The antibody in this run covers a helix and the loop leading into it on its target, a universal stress protein family protein. Acidic side chains line the helix beside an exposed leucine and phenylalanine, with a lysine toward either end of the site.

Target sequence: MHKNVLVCVTQQKTCENLIEHGVELSRDEGSQLYVIHVVNENDKLLYNLSDGDALEYLFEITKDVGANLVVKRSKDVAKAIVDFAVEKDITHIVLGNSKTIDTANNFSMKLQKKLPDVVFVS

Starting antibody Fv: VH: EVQLVQSGAEVKKPGASVKVSCKASGYDFQYYAIHWVRQAPGQGLEWIGGIIPLLDEPIYRRKFQGRVTMTADTSTSTVYMELSSLRSEDTAVYYCARERRRAPAYWGQGTLVTVSS VL: DVQVTQSPSSLSASVGDRVTITCRSSQSIDDGDLSNSFSWYLHKPGKAPQLLIYELSNRASGVPDRFSGSGSGTDFTLTISSLQPEDFATYYCMQKYDEKLTFGQGTKVEIK

Modelled complex:
């Protein structure tokens, strides 16, 4: 039972709990763990860090747990995530809370609509 | 072992450009910022700018905006700094340095650039 | 732009002395809006700068425990508890704020 787990940290303020959840989901032999960060000039919400500090932080934490850090530059965050999920046969997506309830529901539903076979975990 | 090896000393005339290279090894090149810092004779350390190779969007000190260009070549793990419209006050030792924990921690050997008529 | 003022500009000291160098910044380290960090360097002629202290108070690898850093708000201090012959050099503080680095003017520590 192999899981290809994708943790999305693009729009979240707290990522360590999400990454830990991804680690738990990907413990089975042959499972893969990815952490995706989408860089957008208009959205710098990861702990109010500069892009460089955020990148160094994410690289080191993902390296420590054996996750694959994926960095994409895109103005269309949902499309970047969907394209990656299809490319890597992602089975589980870990999402955290969005800034607003309406935004969280809309974003998650857009991903679920495009990825009907993927299990979404929060 | 992290190593930064810079190109050799340069002598230029006023109005020319200089391009200094910084070849990195011993770490994951794309994920760490490289900064350029200079010291003119008798002066302190002066930050010029920095670049994160993966993001390829350099940030420059305002004083150098318009005269400096920083680029990164991932295939050779090399960062370049080009300074144009050189003046005598640009005579300095130029260092590249890799950031760790929000501080330039690993430094190149320095490149002397001399601008004289 | 961040302004960092370092003092004194120079000092003379003997081996074994306690030396204190200070920096004051226009940008508080306690402001949580953007990435902000403070560090200290040693620089000798003909050599690359050497990182001594990062993130206010952490000694870099191989730096002796006679070097300590402290600070809060806009005021920062490097202390050398017992000056050694190899410590005669120029010292710089440096603040990183939102990807930009600002060095203090330097403090030359000379043998008395």
């Amino acid at each position: 039972m192999h899981k290809n787990v994708l943790v999305c940290v693009t729009q979240q303020k707290t990522c360590e709990n999400l990454i830990e959840h991804g680690v738990e989901l990907s413990r089975d032999e042959g499972s893969q763990l990815y952490v995706i960060h989408v860089v957008n000039e208009n959205d710098k919400l990861l702990y109010n860090l500069s892009d460089g500090d955020a990148l160094e932080y994410l690289f080191e934490i993902t390296k420590d747990v054996g996750a694959n850090l994926v960095v994409k530059r895109s103005k269309d965050v949902a499309k970047a995530i969907v394209d990656f999920a299809v490319e890597k046969d992602i089975t589980h997506i870990v999402l955290g809370n969005s800034k607003t309830i309406d935004t969280a529901n809309n974003f998650s539903m857009k991903l679920q609509k495009k990825l009907p076979d993927v299990v979404f975990v929060s | 072992e992290v190593q930064l090896v810079q190109s050799g000393a340069e002598v230029k005339k006023p109005g020319a450009s200089v391009k200094v290279s910084c070849k990195a090894s011993g770490y994951d090149f794309q994920y760490y910022a490289i900064h350029w810092v200079r010291q003119a004779p008798g002066q302190g350390l002066e930050w010029i700018g920095g670049i994160i190779p993966l993001l390829d969007e350099p940030i420059y000190r305002r004083k150098f905006q318009g005269r400096v260009t920083m680029t990164a070549d991932t295939s050779t793990s090399t960062v370049y700094m080009e300074l144009s419209s050189l003046r005598s006050e640009d005579t300095a030792v130029y260092y590249c340095a890799r950031e760790r924990r929000r501080a330039p921690a690993y430094w190149g050997q320095g490149t002397l650039v001399t601008v004289s008529s | 732009d961040v302004q960092v003022t370092q003092s004194p500009s120079s000092l003379s000291a003997s081996v074994g002395d306690r030396v204190t160098i200070t920096c004051r910044s226009s940008q508080s380290i306690d402001d949580g809006d953007l990435s902000n960090s403070f560090s200290w360097y040693l620089h000798k002629p003909g050599k690359a700068p050497q990182l001594l202290i990062y993130e206010l108070s952490n000694r870099a690898s191989g730096v002796p425990d006679r070097f300590s850093g402290s600070g809060s708000g806009t005021d920062f201090t490097l202390t050398i508890s017992s000056l050694q012959p190899e410590d005669f050099a120029t010292y710089y503080c440096m603040q990183k704020y939102d990807e930009k680095l600002t060095f203090g003017q330097g403090t030359k520590v000379e043998i008395k």

None of these antibodies has been made or tested, so all structures and outcomes are computed predictions. HC and LC mark the antibody's heavy and light chains, and residues without either label belong to the target. Numbering runs sequentially along each chain. Each step mutates the template, meaning the best design so far.

## Step 1: HC D28L

HC Asp28, in CDR-H1, rests against Phe59 and forms a salt bridge with Lys63. Replacing it with leucine is expected to hurt badly. The variant cannot be placed reliably on the target, so its contacts are unknown, but the loss of a charge partner for Lys63 is a plausible cause.

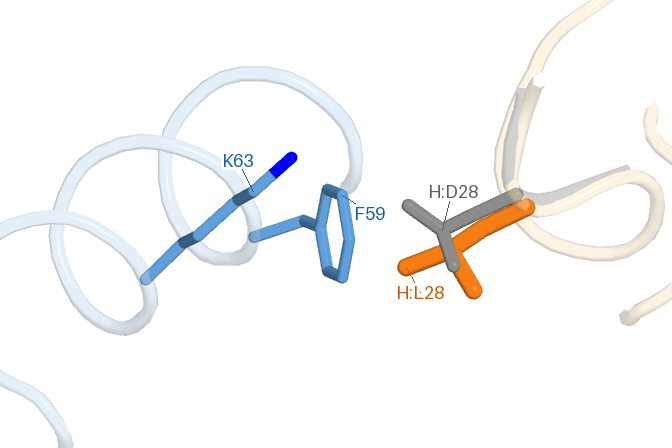
HC D28L overlaid on the template's pose near Phe59 and Lys63, with the old side chain gray, the new one orange and target residues blue. These views use one predicted model apiece and draw its polar contacts as dashes; the text goes by what most predictions agree on, which may be fewer bonds.

## Step 2: HC R102K

HC Arg102, in CDR-H3, lies against Asp53. Lysine here is expected to help, and the variant becomes the template.

The lysine keeps the same contact. Elsewhere, LC Gly32 and LC Leu34 gain backbone hydrogen bonds to Asn48, and LC Ser35 bonds to the Ser50 backbone, while LC Glu99 loses its bond to Gly52. The smaller side chain may let CDR-L1 settle closer to the target's loop.

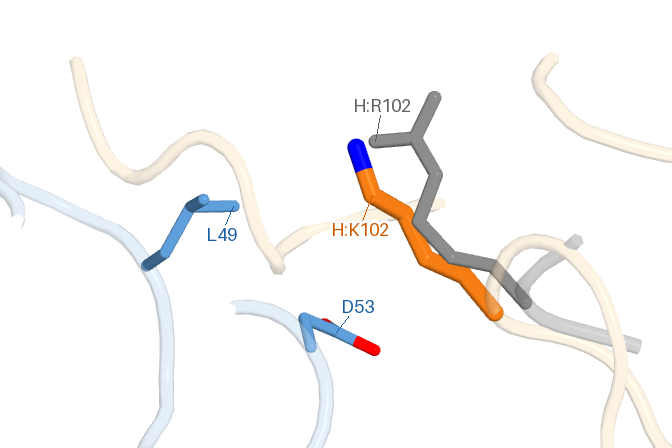
HC R102K beside Leu49 and Asp53.

## Step 3: HC E99Q

HC Glu99, also in CDR-H3, sits close to Asp53 and Glu56. The change to glutamine is expected to help and is carried forward. HC Gln99 hydrogen-bonds to Asp53. An amide of nearly the same shape probably relieves repulsion among the three acids while supplying a hydrogen-bond donor.

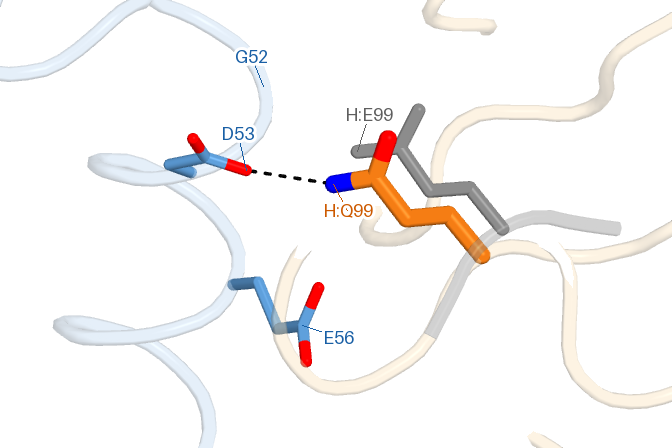
HC E99Q with Gly52, Asp53 and Glu56.

## Step 4: HC A33T, HC E57K, LC D31P and LC S35K

HC Ala33 and LC Asp31 have no steady target contact. HC Glu57, in CDR-H2, pairs with Arg73 and lies near Asp51, while LC Ser35, in CDR-L1, hydrogen-bonds to Ser50 and Asp53. Together the four mutations are expected to help, and all enter the template.

HC Lys57 now forms a salt bridge with Asp51, though it approaches the like-charged Lys44. LC Lys35 lies along Asn48 and Leu49, HC Thr33 grazes Gly52, and LC Pro31 stays off the target. LC Asp98 also gains a salt bridge to Lys44, while LC Glu99 ends up near Asp51. The new charge pairs may outweigh the repulsions, but no single mutation can take the credit.

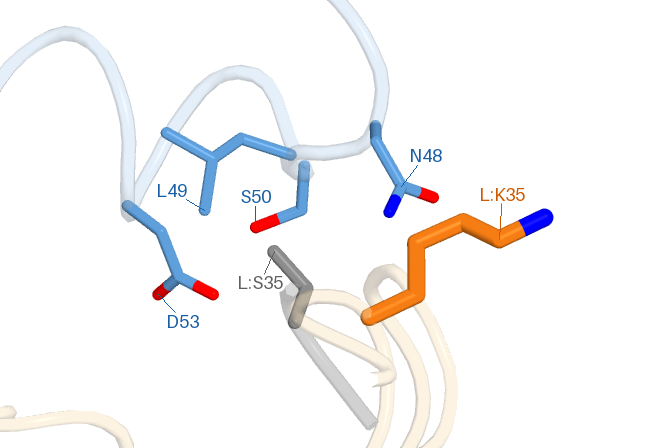
LC S35K with Asn48, Leu49, Ser50 and Asp53.

## Step 5: HC Y32R, HC Q99W, HC R101D and LC L34S

HC Tyr32 presses on Glu56 and Phe59 and hydrogen-bonds to Glu60. HC Gln99 bonds to Asp53, the HC Arg101 backbone bonds to Glu56, and LC Leu34 touches Leu49. This combination is expected to hurt severely, so the template stands.

HC Arg32 forms salt bridges with Glu56 and Glu60, but HC Trp99 and LC Ser34 only skim the target, HC Asp101 has no steady contact, and HC Arg100 loses its bridge to Glu56. Adding bulk and an acid to CDR-H3 may unsettle its fit against the acidic helix.

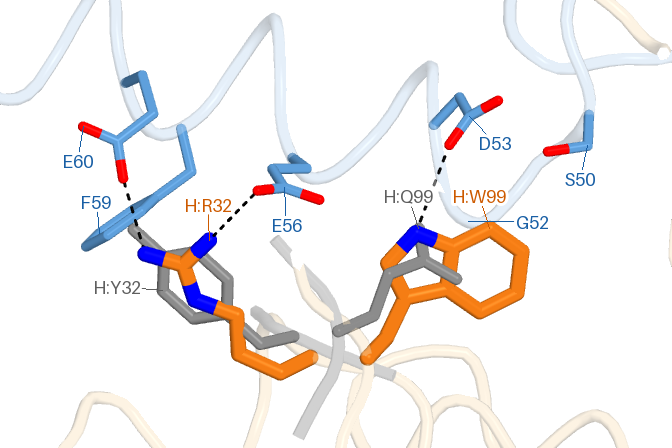
HC Y32R and HC Q99W near Asp53, Glu56, Phe59 and Glu60.

## Step 6: HC D28E

HC Asp28 still contacts Phe59 and Lys63. Lengthening it to glutamate is expected to make little difference, and the template keeps aspartate. Both the packing and the salt bridge survive. Taken with the leucine result, this suggests that charge matters more than exact length here.

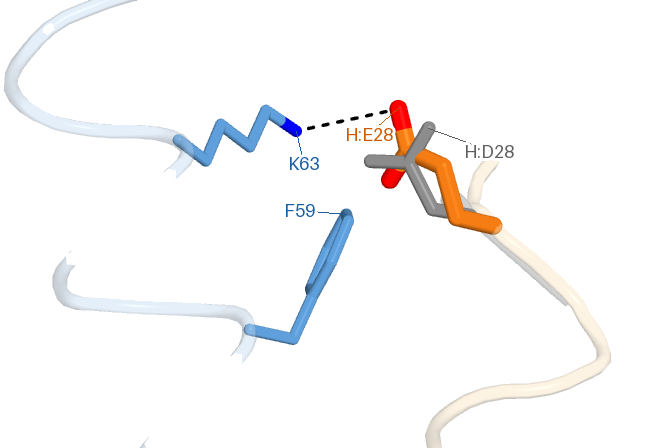
HC D28E beside Phe59 and Lys63.

## Step 7: HC L54Q, HC K57S, LC L34I and LC K35N

HC Leu54 rests on Leu55, and HC Lys57 pairs with Asp51. LC Leu34 touches Leu49, and LC Lys35 touches both Asn48 and Leu49. Changing all four is expected to hurt a great deal, and none is kept.

HC Gln54 still meets Leu55, and LC Ile34 contacts Asn48 and Leu49, but HC Ser57 falls out of contact and LC Asn35 only brushes the loop. The missing salt bridge, looser loop packing and a polar amide against Leu55 could all contribute.

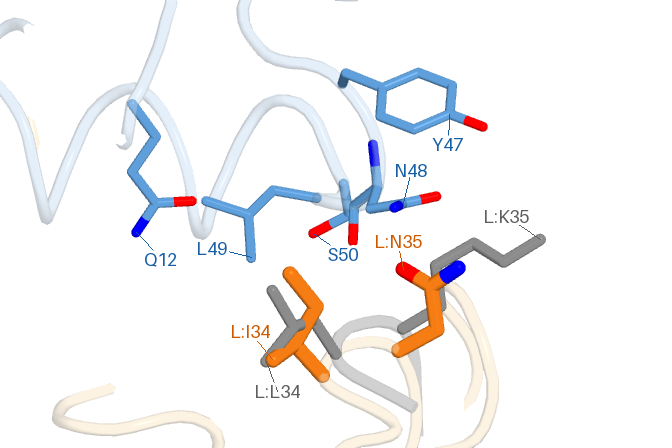
LC L34I and LC K35N near Tyr47, Asn48, Leu49 and Ser50.

## Step 8: HC Q30H, HC Y31K, HC I52V and HC R100H

HC Gln30 grazes Leu55, while HC Tyr31 spans Leu55, Phe59 and Leu69. HC Ile52 covers Asp51 and Gly52, and HC Arg100 pairs with Glu56 and Glu60. The set is expected to hurt badly and is dropped.

Contacts thin at every mutated position. HC His30 has no steady partner, HC Lys31 retains only Phe59, and HC Val52 and HC His100 make glancing contacts. Reduced hydrophobic coverage is a likely cost, as is trading a positive charge for a mostly neutral histidine.

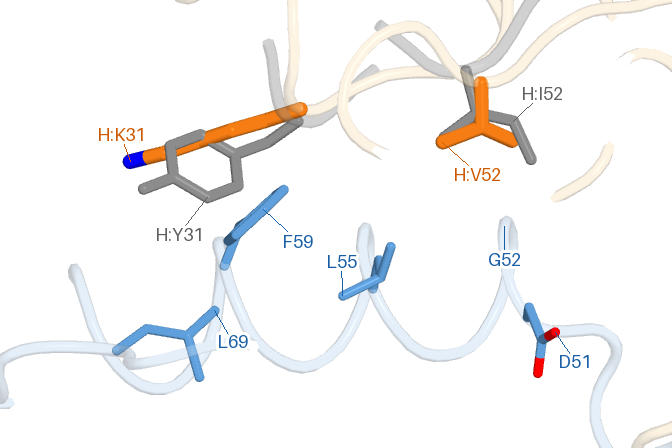
HC Y31K and HC I52V with Asp51, Gly52, Leu55, Phe59 and Leu69.

## Step 9: HC I52W

HC Ile52, in CDR-H2, sits over Asp51 and Gly52 at the start of the helix. Tryptophan is expected to hurt severely, so isoleucine stays. The larger residue touches only Gly52, and LC Lys96 loses a hydrogen bond to Ser50. The rigid indole is probably too bulky for this close approach.

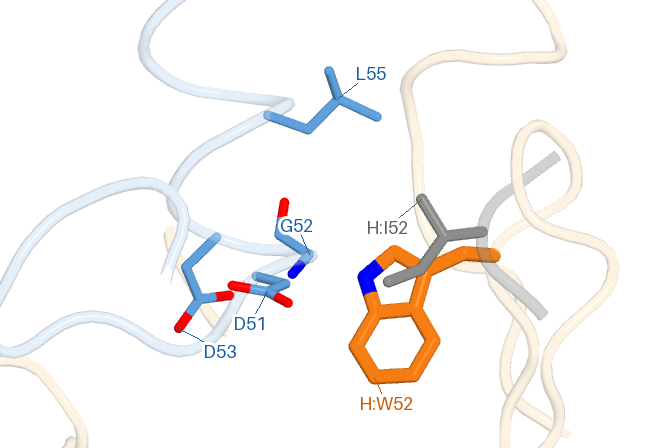
HC I52W with Asp51, Gly52, Asp53 and Leu55.

## Step 10: HC D28Q, HC Y32R, HC Q99K and HC R100Y

All four template residues make polar contacts along the helix: HC Asp28 with Lys63, HC Tyr32 with Glu60, HC Gln99 with Asp53, and HC Arg100 with Glu56 and Glu60. Replacing them together is expected to hurt greatly, leaving the template unchanged.

New salt bridges link HC Arg32 to Glu60 and HC Lys99 to Asp53 and Glu56. However, HC Gln28 loses Lys63, HC Tyr100 scarcely reaches Glu56, HC Lys57 parts from Asp51, and HC Arg101 loses its backbone bond to Glu56. The new charge pairs apparently cannot make up for the disrupted network.

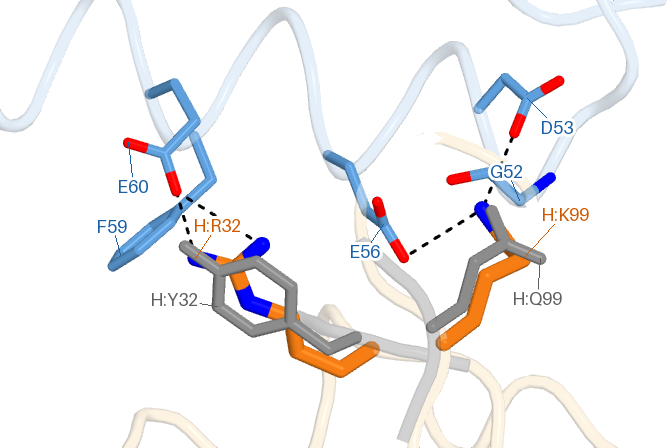
HC Y32R and HC Q99K near Asp53, Glu56, Phe59 and Glu60.

## Step 11: LC E99D

LC Glu99, in CDR-L3, lies against Ser50 and near the like-charged Asp51. Aspartate is expected to neither help nor hurt, and is not adopted. It only brushes Ser50 but no longer crowds Asp51, while HC Tyr32 gains packing against Glu60. These small changes may cancel.

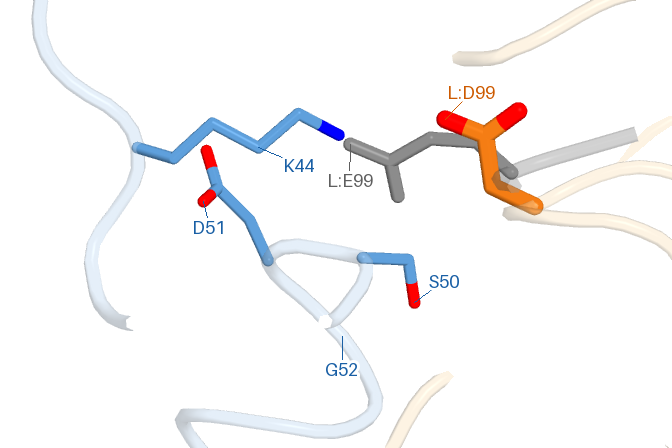
LC E99D with Lys44, Ser50, Asp51 and Gly52.

## Step 12: LC E99L

The same LC Glu99, beside Ser50 and Asp51, now becomes leucine. This is expected to hurt, and glutamate remains.

Leucine keeps the Ser50 contact. HC Tyr32 again gains packing against Glu60, while HC Arg100 loses that packing and its Glu56 salt bridge. These shifts do not clearly explain the result, though a hydrophobic side chain may suit this polar spot less than either acid.

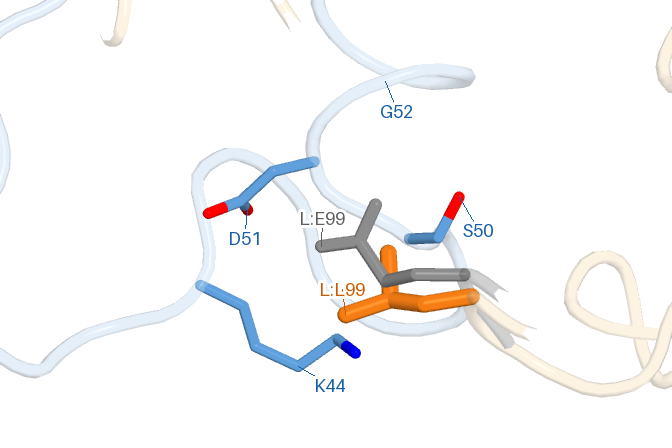
LC E99L with Lys44, Ser50, Asp51 and Gly52.

## Step 13: HC Y31L

HC Tyr31, in CDR-H1, lies across Leu55, Phe59 and Leu69. Swapping it for leucine is expected to hurt badly, so the template keeps tyrosine. Leucine holds on to Leu55 and Phe59 but misses Leu69. Hydrophobicity alone seems insufficient without the ring's breadth and reach.

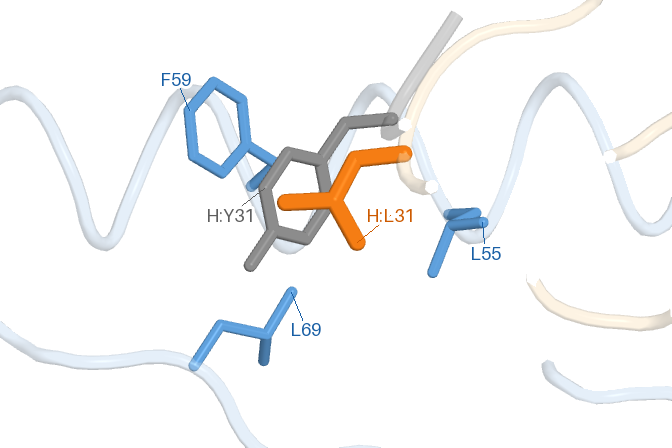
HC Y31L with Leu55, Phe59 and Leu69.

## Step 14: HC R100K

HC Arg100 forms salt bridges with Glu56 and Glu60. Lysine is expected to leave binding about the same, and arginine stays. HC Lys100 loses both bridges and merely grazes Glu56, so the contacts do not explain this tolerance. A positive charge near the acids may be enough.

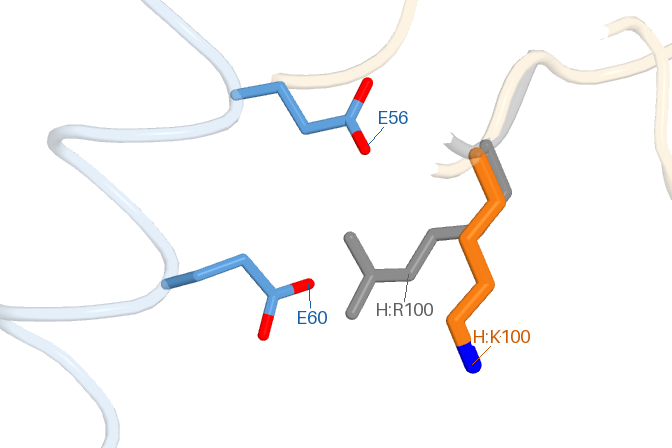
HC R100K beside Glu56 and Glu60.

## The resulting design

The best design is the template from step 4, carrying HC A33T, HC E57K, HC E99Q, HC R102K, LC D31P and LC S35K. It is predicted to be far better than the start, and its interface is modelled with confidence.

Final sequence: VH: EVQLVQSGAEVKKPGASVKVSCKASGYDFQYYTIHWVRQAPGQGLEWIGGIIPLLDKPIYRRKFQGRVTMTADTSTSTVYMELSSLRSEDTAVYYCARQRRKAPAYWGQGTLVTVSS VL: DVQVTQSPSSLSASVGDRVTITCRSSQSIDPGDLKNSFSWYLHKPGKAPQLLIYELSNRASGVPDRFSGSGSGTDFTLTISSLQPEDFATYYCMQKYDEKLTFGQGTKVEIK

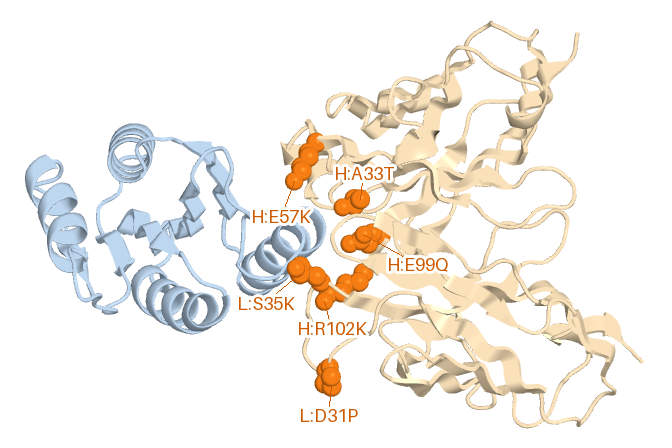
The whole final complex, with the target pale blue, the antibody pale orange and side chains that differ from the start as orange spheres.

## What this target wants

On the hydrophobic patch of Leu55, Phe59 and Leu69, the predictions favor the broad ring of HC Tyr31, flanked by HC Tyr32 and HC Leu54. They also favor the medium-sized HC Ile52 over Gly52, and an acid of either length at HC position 28 to meet Lys63.

Facing the helix's acids, they favor neutral glutamine over glutamate at HC position 99, arginine or lysine at HC position 100, and lysine at HC position 102. HC Lys57 against Asp51 and LC Lys35 against the loop belong to the best design too, though their support comes only from combined mutations. LC Lys96 and LC Asp98 pair with Asp53 and Lys44, but neither is varied here.

The single mutations predicted to do harm put leucine at HC positions 28 or 31 or LC position 99, or tryptophan at HC position 52. The predictions also argue against combinations that add salt bridges at the expense of the contacts already holding the helix.